# Designing a minibinder against an Imm33 domain protein

The target is an immunity protein Imm33 domain-containing protein from Actinomycetes.

Target sequence: MTDEDWPLLRKRVFVSRRSHEQGLRPGYVYREHPDDDRDSGWRALVGDETDREVDDPTNVLLQDLGFLLGRWPELRPVLETDPLNGSWAWDQRTGRYSRLPAE

Starting binder: QGLSLLELLLKLAAKYLRIRARYKRYLRRRRGDAAAAAAEPPGGITDADIRKTARKYWRAVRKEHGGSEEAAIDYVRSLLQ

The predicted pose of the binder on its target:
Amino acid sequence: MTDEDWPLLRKRVFVSRRSHEQGLRPGYVYREHPDDDRDSGWRALVGDETDREVDDPTNVLLQDLGFLLGRWPELRPVLETDPLNGSWAWDQRTGRYSRLPAE
Amino acid sequence: QGLSLLELLLKLAAKYLRIRARYKRYLRRRRGDAAAAAAEPPGGITDADIRKTARKYWRAVRKEHGGSEEAAIDYVRSLLQ
Repeated sequence: MTDEDWPLLRKRVFVSRRSHEQGLRPGYVYREHPDDDRDSGWRALVGDETDREVDDPTNVLLQDLGFLLGRWPELRPVLETDPLNGSWAWDQRTGRYSRLPAE
Repeated sequence: QGLSLLELLLKLAAKYLRIRARYKRYLRRRRGDAAAAAAEPPGGITDADIRKTARKYWRAVRKEHGGSEEAAIDYVRSLLQ
């Protein structure tokens, strides 16, 4: 299957600099309402950032969603579900993402 | 007509603030910090957060774009409504 079969993958995601630069798996992912047609609505953080790291806006980057999926294929079931305001955490025990309780 | 660099940066500032608020809620719940979570203002983004972030983004380009710090703050505030 190619990106041509899934238009969402050509849209943008906000990701942690730690994932981009250090290769740390996004351990907390969620979707909010897209801001425009180029925004997937997905946001992906490592899950253990300090308050200082979260308070630094340079630690959040834009990336193509398809590049994120290519690096961490376990995200595919998460991205296919598509509920707004849903969130997932990486579960090391099972090797897959688990849905978190609704906020 | 296209968006100015300032407008693009201020839109990014608003998106960052939403991510920060969502993530701080997640961290508080994960740590079990119920008292701090209960004290959180609704929405999780304070006016001080908006002012600080909008000011930072505006100052990054003020030599090229002019405008006012307060106008930048107002714009970010409007995007978060």

However plausible, all structures and binding effects described here are computed predictions, not measurements.

## Round 1: Position 20

The mutation R to M at position 20 looks like a large step backward in predicted binding, so the starting design remains the incumbent, the best so far. In the binder's first helix, R20 rests against target V54 and forms a salt bridge with target D55. Methionine cannot pair with that charge, a possible cause, but the mutant's placement is too uncertain to interpret.

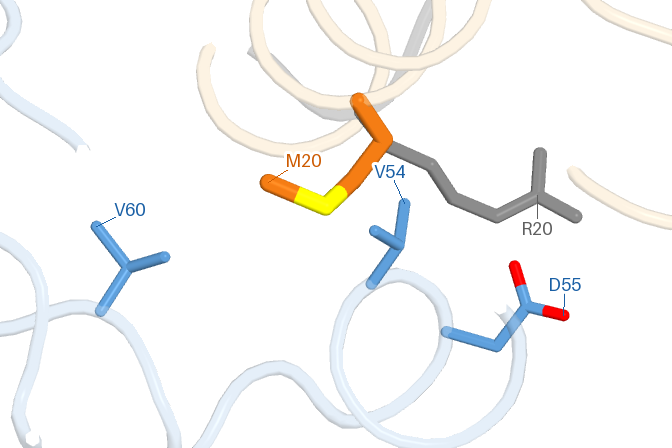
R to M at position 20, with the old side chain gray, the new one orange, and target V54, D55 and V60 blue. Throughout, dashed lines are the polar contacts of just the one model drawn; only those that persist from model to model count as bonds in the text.

## Round 2: Position 16

Here Y to Q at position 16 is examined, and predicted binding is diminished. This first-helix tyrosine hydrogen-bonds to the backbone of target V54 and D55 while lying against D56, P57 and V60. Glutamine keeps only the P57 contact, apparently lacking the ring's reach and breadth.

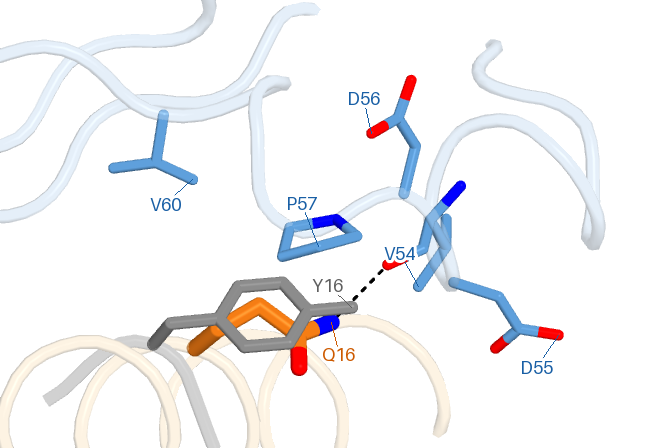
Y to Q at position 16, beside target V54, D55, P57 and V60.

## Round 3: Position 22

The variant with R to Q at position 22 is predicted to bind about as strongly as the incumbent, which stays. From the first helix, glutamine preserves arginine's hydrogen bond to target Y28 and its contact with Y30. The salt bridge to target E103 disappears and seems dispensable.

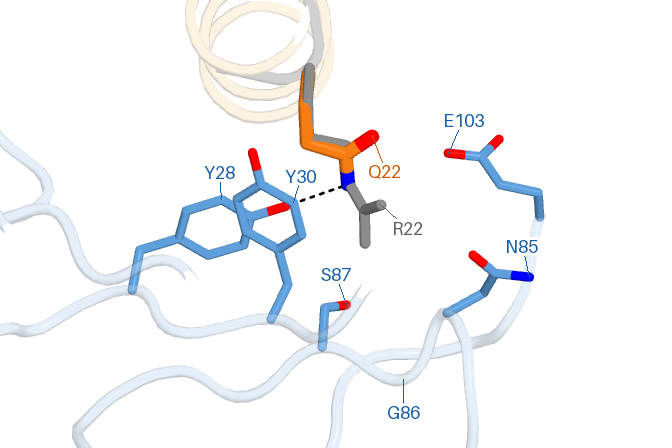
R to Q at position 22, near target Y28, Y30 and E103.

## Round 4: Position 23

The predicted affinity conferred by Y to R at position 23 trails the incumbent's. This first-helix tyrosine nestles among target Y28, L45, G47, E49 and V54, hydrogen-bonding to E49 and the backbone from G47 to E49. Arginine retains L45 and V54 but bonds to the target's A44 backbone instead, probably a poor exchange for holding the loop.

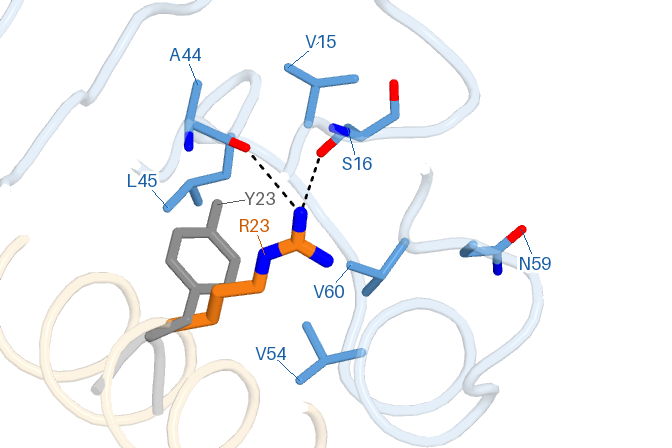
Y to R at position 23, with target A44, L45 and V54.

## Round 5: Position 26

Y to D at position 26 is worth a look because it greatly impairs modelled binding. The tyrosine, farther along the first helix, contacts target Y28 and L100. Aspartate hydrogen-bonds to Y28 but loses L100, and binder R22 and R30 lose hydrogen bonds. A small acid seems ill suited to this largely nonpolar patch.

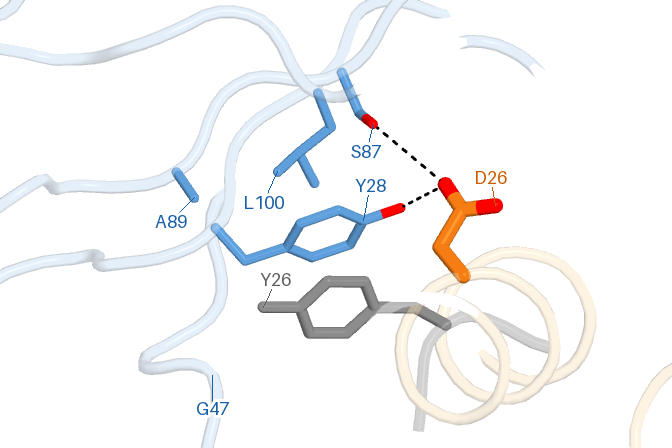
Y to D at position 26, near target Y28, G47 and L100.

## Round 6: Position 56

The mutation K to F at position 56 looks like a large improvement in predicted binding and gives a new incumbent. In the binder's third helix, lysine only grazes target P57, whereas phenylalanine settles against it, as aromatic rings often do with proline. Binder L12 loses target F14, but binder K11, K15 and R18 gain salt bridges to target D36, D39 and E32, respectively. Both the ring packing and these bridges may contribute.

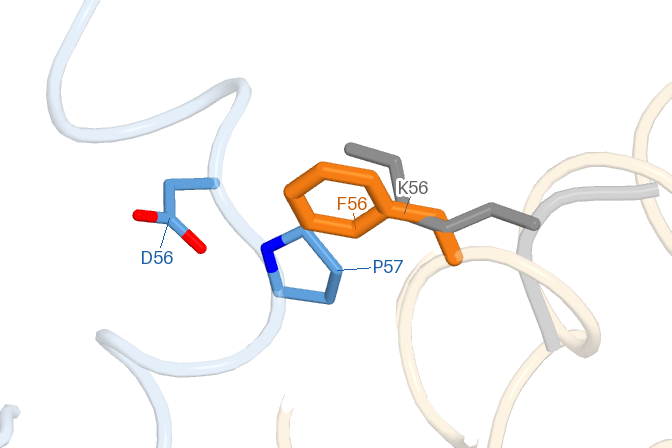
K to F at position 56, beside target D56 and P57.

## Round 7: Position 26

Here Y to W at position 26 is examined. Predicted binding falls below that of the F56 incumbent. Tryptophan still contacts target Y28 and L100, but binder K11 and K15 lose their respective bridges to target D36 and D39. The larger ring may shift the first helix.

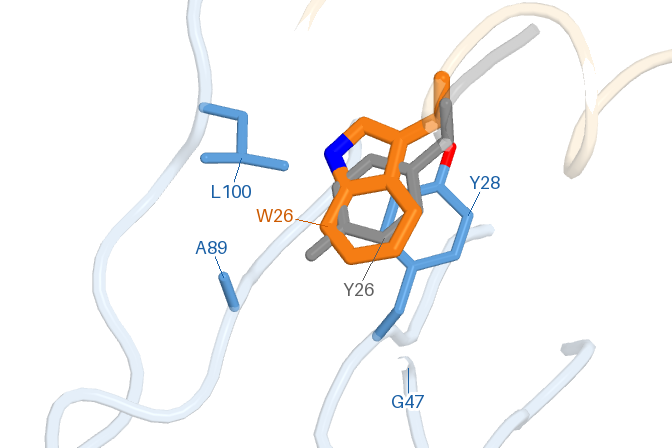
Y to W at position 26, with target Y28, A89 and L100.

## Round 8: Position 65

The variant with H to S at position 65 is expected to bind far less strongly. Neither residue makes a persistent target contact from this third-helix site, so the contacts do not explain the result. An effect on the binder's own fold is possible.

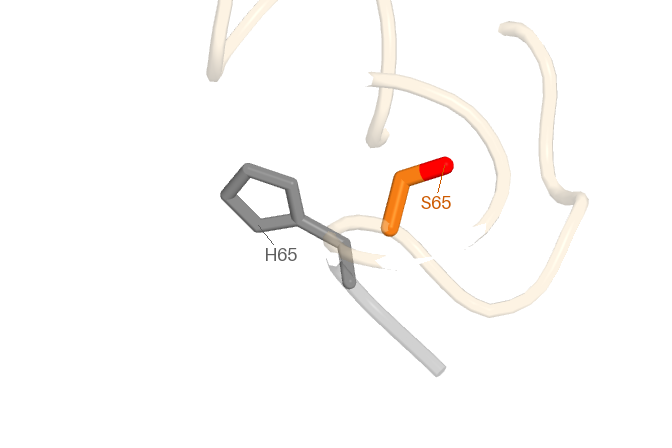
H to S at position 65, with the old binder overlaid on the new pose and no target residue close enough to draw.

## Round 9: Position 27

The computed affinity conferred by L to W at position 27 falls short of the incumbent's. Leucine, in the first helix, skims target G47, E49 and V54; tryptophan brushes only G47. The added bulk finds no packing of its own, and binder K11, R18 and E64 lose salt bridges, which may explain the decline.

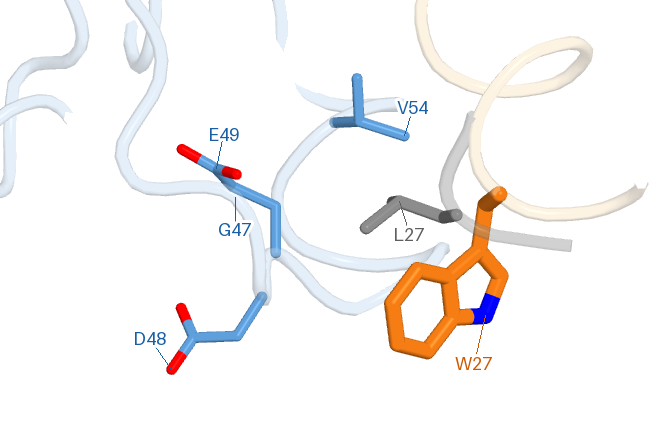
L to W at position 27, near target G47, E49 and V54.

## Round 10: Position 19

I to T at position 19 merits attention because it impairs predicted binding. Both side chains reach from the first helix to target F14 and R43, and the threonine residue adds hydrogen bonds to target Y30, E32 and R43. Burying a polar group means stripping away its water, a cost these bonds may not repay.

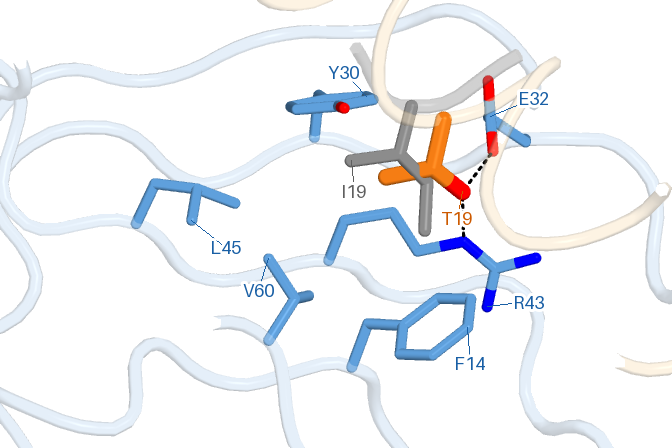
I to T at position 19, among target F14, Y30, E32 and R43.

## Round 11: Position 20

The mutation R to N at position 20 looks like a step backward in the predictions. Asparagine still touches target V54 and hydrogen-bonds to its backbone and to D55, but the salt bridge is gone. Together with the methionine result, this suggests that positive charge matters opposite target D55.

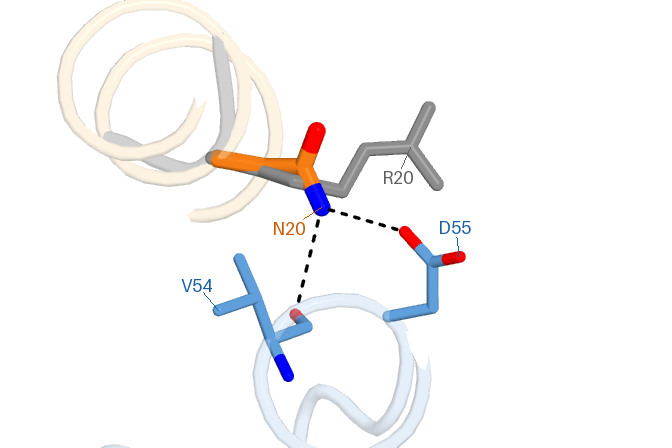
R to N at position 20, beside target V54 and D55.

## Round 12: Position 16

Here Y to L at position 16 is examined, and modelled binding is sharply diminished. Leucine contacts target F14, P57 and V60 but cannot make tyrosine's hydrogen bonds to the target backbone. Binder K11 and K15 also lose salt bridges. Since glutamine fares poorly too, the site appears to need ring and hydroxyl together.

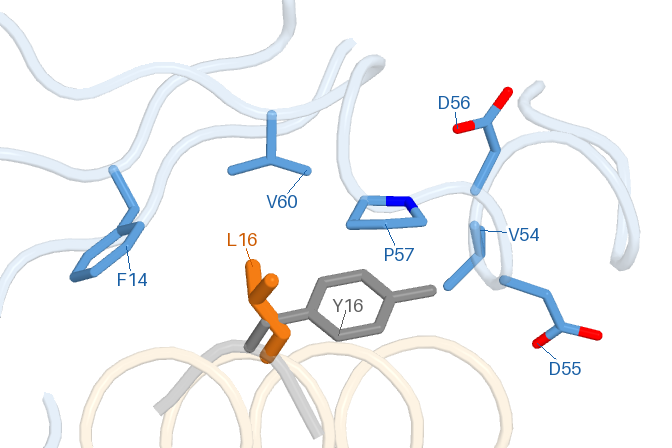
Y to L at position 16, with target F14, V54, D55, P57 and V60.

## Round 13: Position 18

The variant with R to N at position 18 is predicted to bind less strongly. This first-helix arginine pairs with target E32 and D35, despite the like charge of target R43 nearby. Short, neutral asparagine merely grazes target Y30, and binder K11 and K15 lose bridges too. Attraction to the acids seems to outweigh the repulsion.

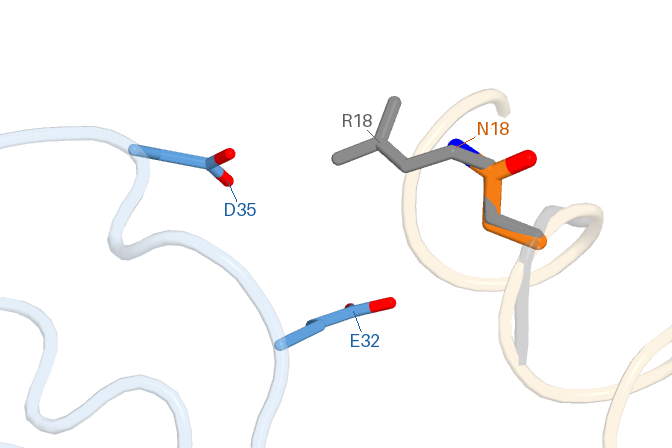
R to N at position 18, near target E32 and D35.

## Round 14: Position 56

The predicted affinity conferred by F to M at position 56 trails the incumbent's. Methionine still meets target P57, but binder K11, K15 and R18 lose salt bridges. A rigid ring may seat the binder better than flexible methionine or lysine.

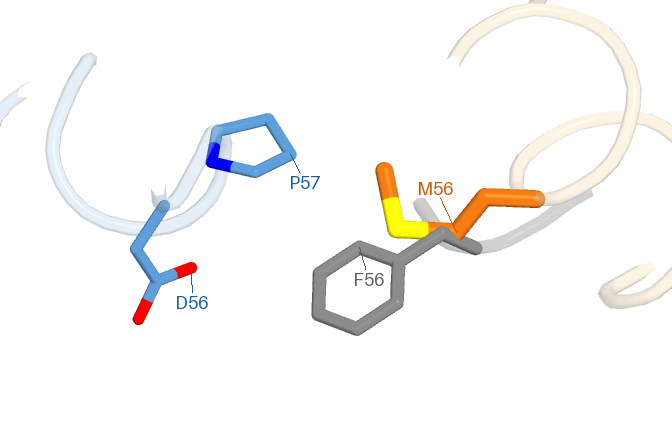
F to M at position 56, beside target D56 and P57.

## Round 15: Position 11

K to R at position 11 is worth a look because it improves predicted binding, and the mutant becomes the incumbent. Either residue bridges from the first helix to target D36, but arginine's broad guanidinium group may engage the carboxylate better. Binder L80 also gains contact with target D36, while binder K15 stops packing against target D35.

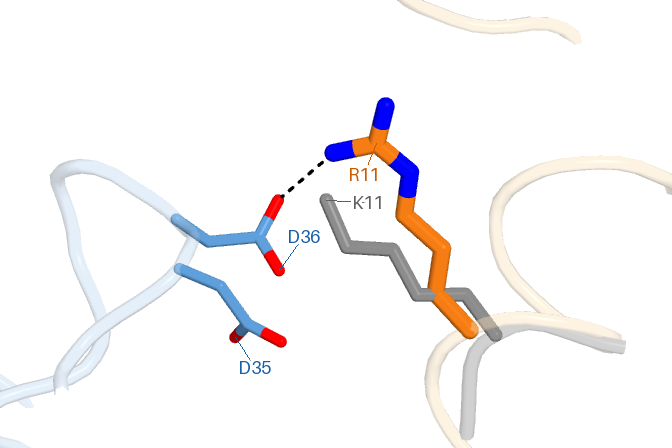
K to R at position 11, near target D35 and D36.

## Round 16: Position 26

The mutation Y to W at position 26, now alongside binder R11 and F56, looks like a large step backward in predicted binding. Tryptophan keeps target Y28 and L100 and adds G47, yet binder R11 and K15 lose their respective bridges to target D36 and D39. As in round 7, local bulk seems to disturb distant contacts, and the incumbent stands.

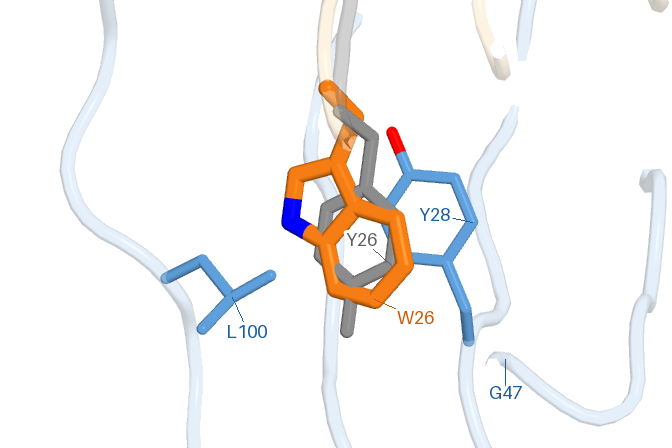
Y to W at position 26, with target Y28, G47 and L100.

## What this target wants from a binder

The best design carries K to F at position 56 and K to R at position 11, and is predicted to bind far better than the start.

Final binder: QGLSLLELLLRLAAKYLRIRARYKRYLRRRRGDAAAAAAEPPGGITDADIRKTARFYWRAVRKEHGGSEEAAIDYVRSLLQ

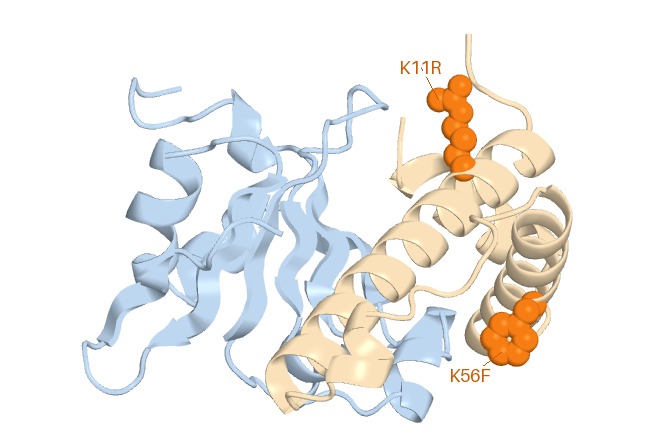
The final complex, with the target pale blue, the binder pale orange, and side chains that differ from the start as orange spheres.

The predictions favor a helix that presents positive charges to the target's acids: binder R11, K15 and R18 toward the target loop bearing E32, D35, D36 and D39, and binder R20 toward target D55. Binder position 22 tolerates neutral glutamine.

They also favor well-fitted rings. Binder Y16 and Y23 combine packing with hydrogen bonds to the target backbone, binder Y26 covers target Y28 and L100, and binder F56 meets target P57. Nonpolar isoleucine suits binder position 19, against target F14 and R43.

In the binder, the predictions argue against replacing those tyrosines, neutralizing position 18 or 20, and placing threonine at 19, tryptophan at 26 or 27, or a flexible chain at 56. They also favor keeping H65 over serine, although it has no lasting contact with the target.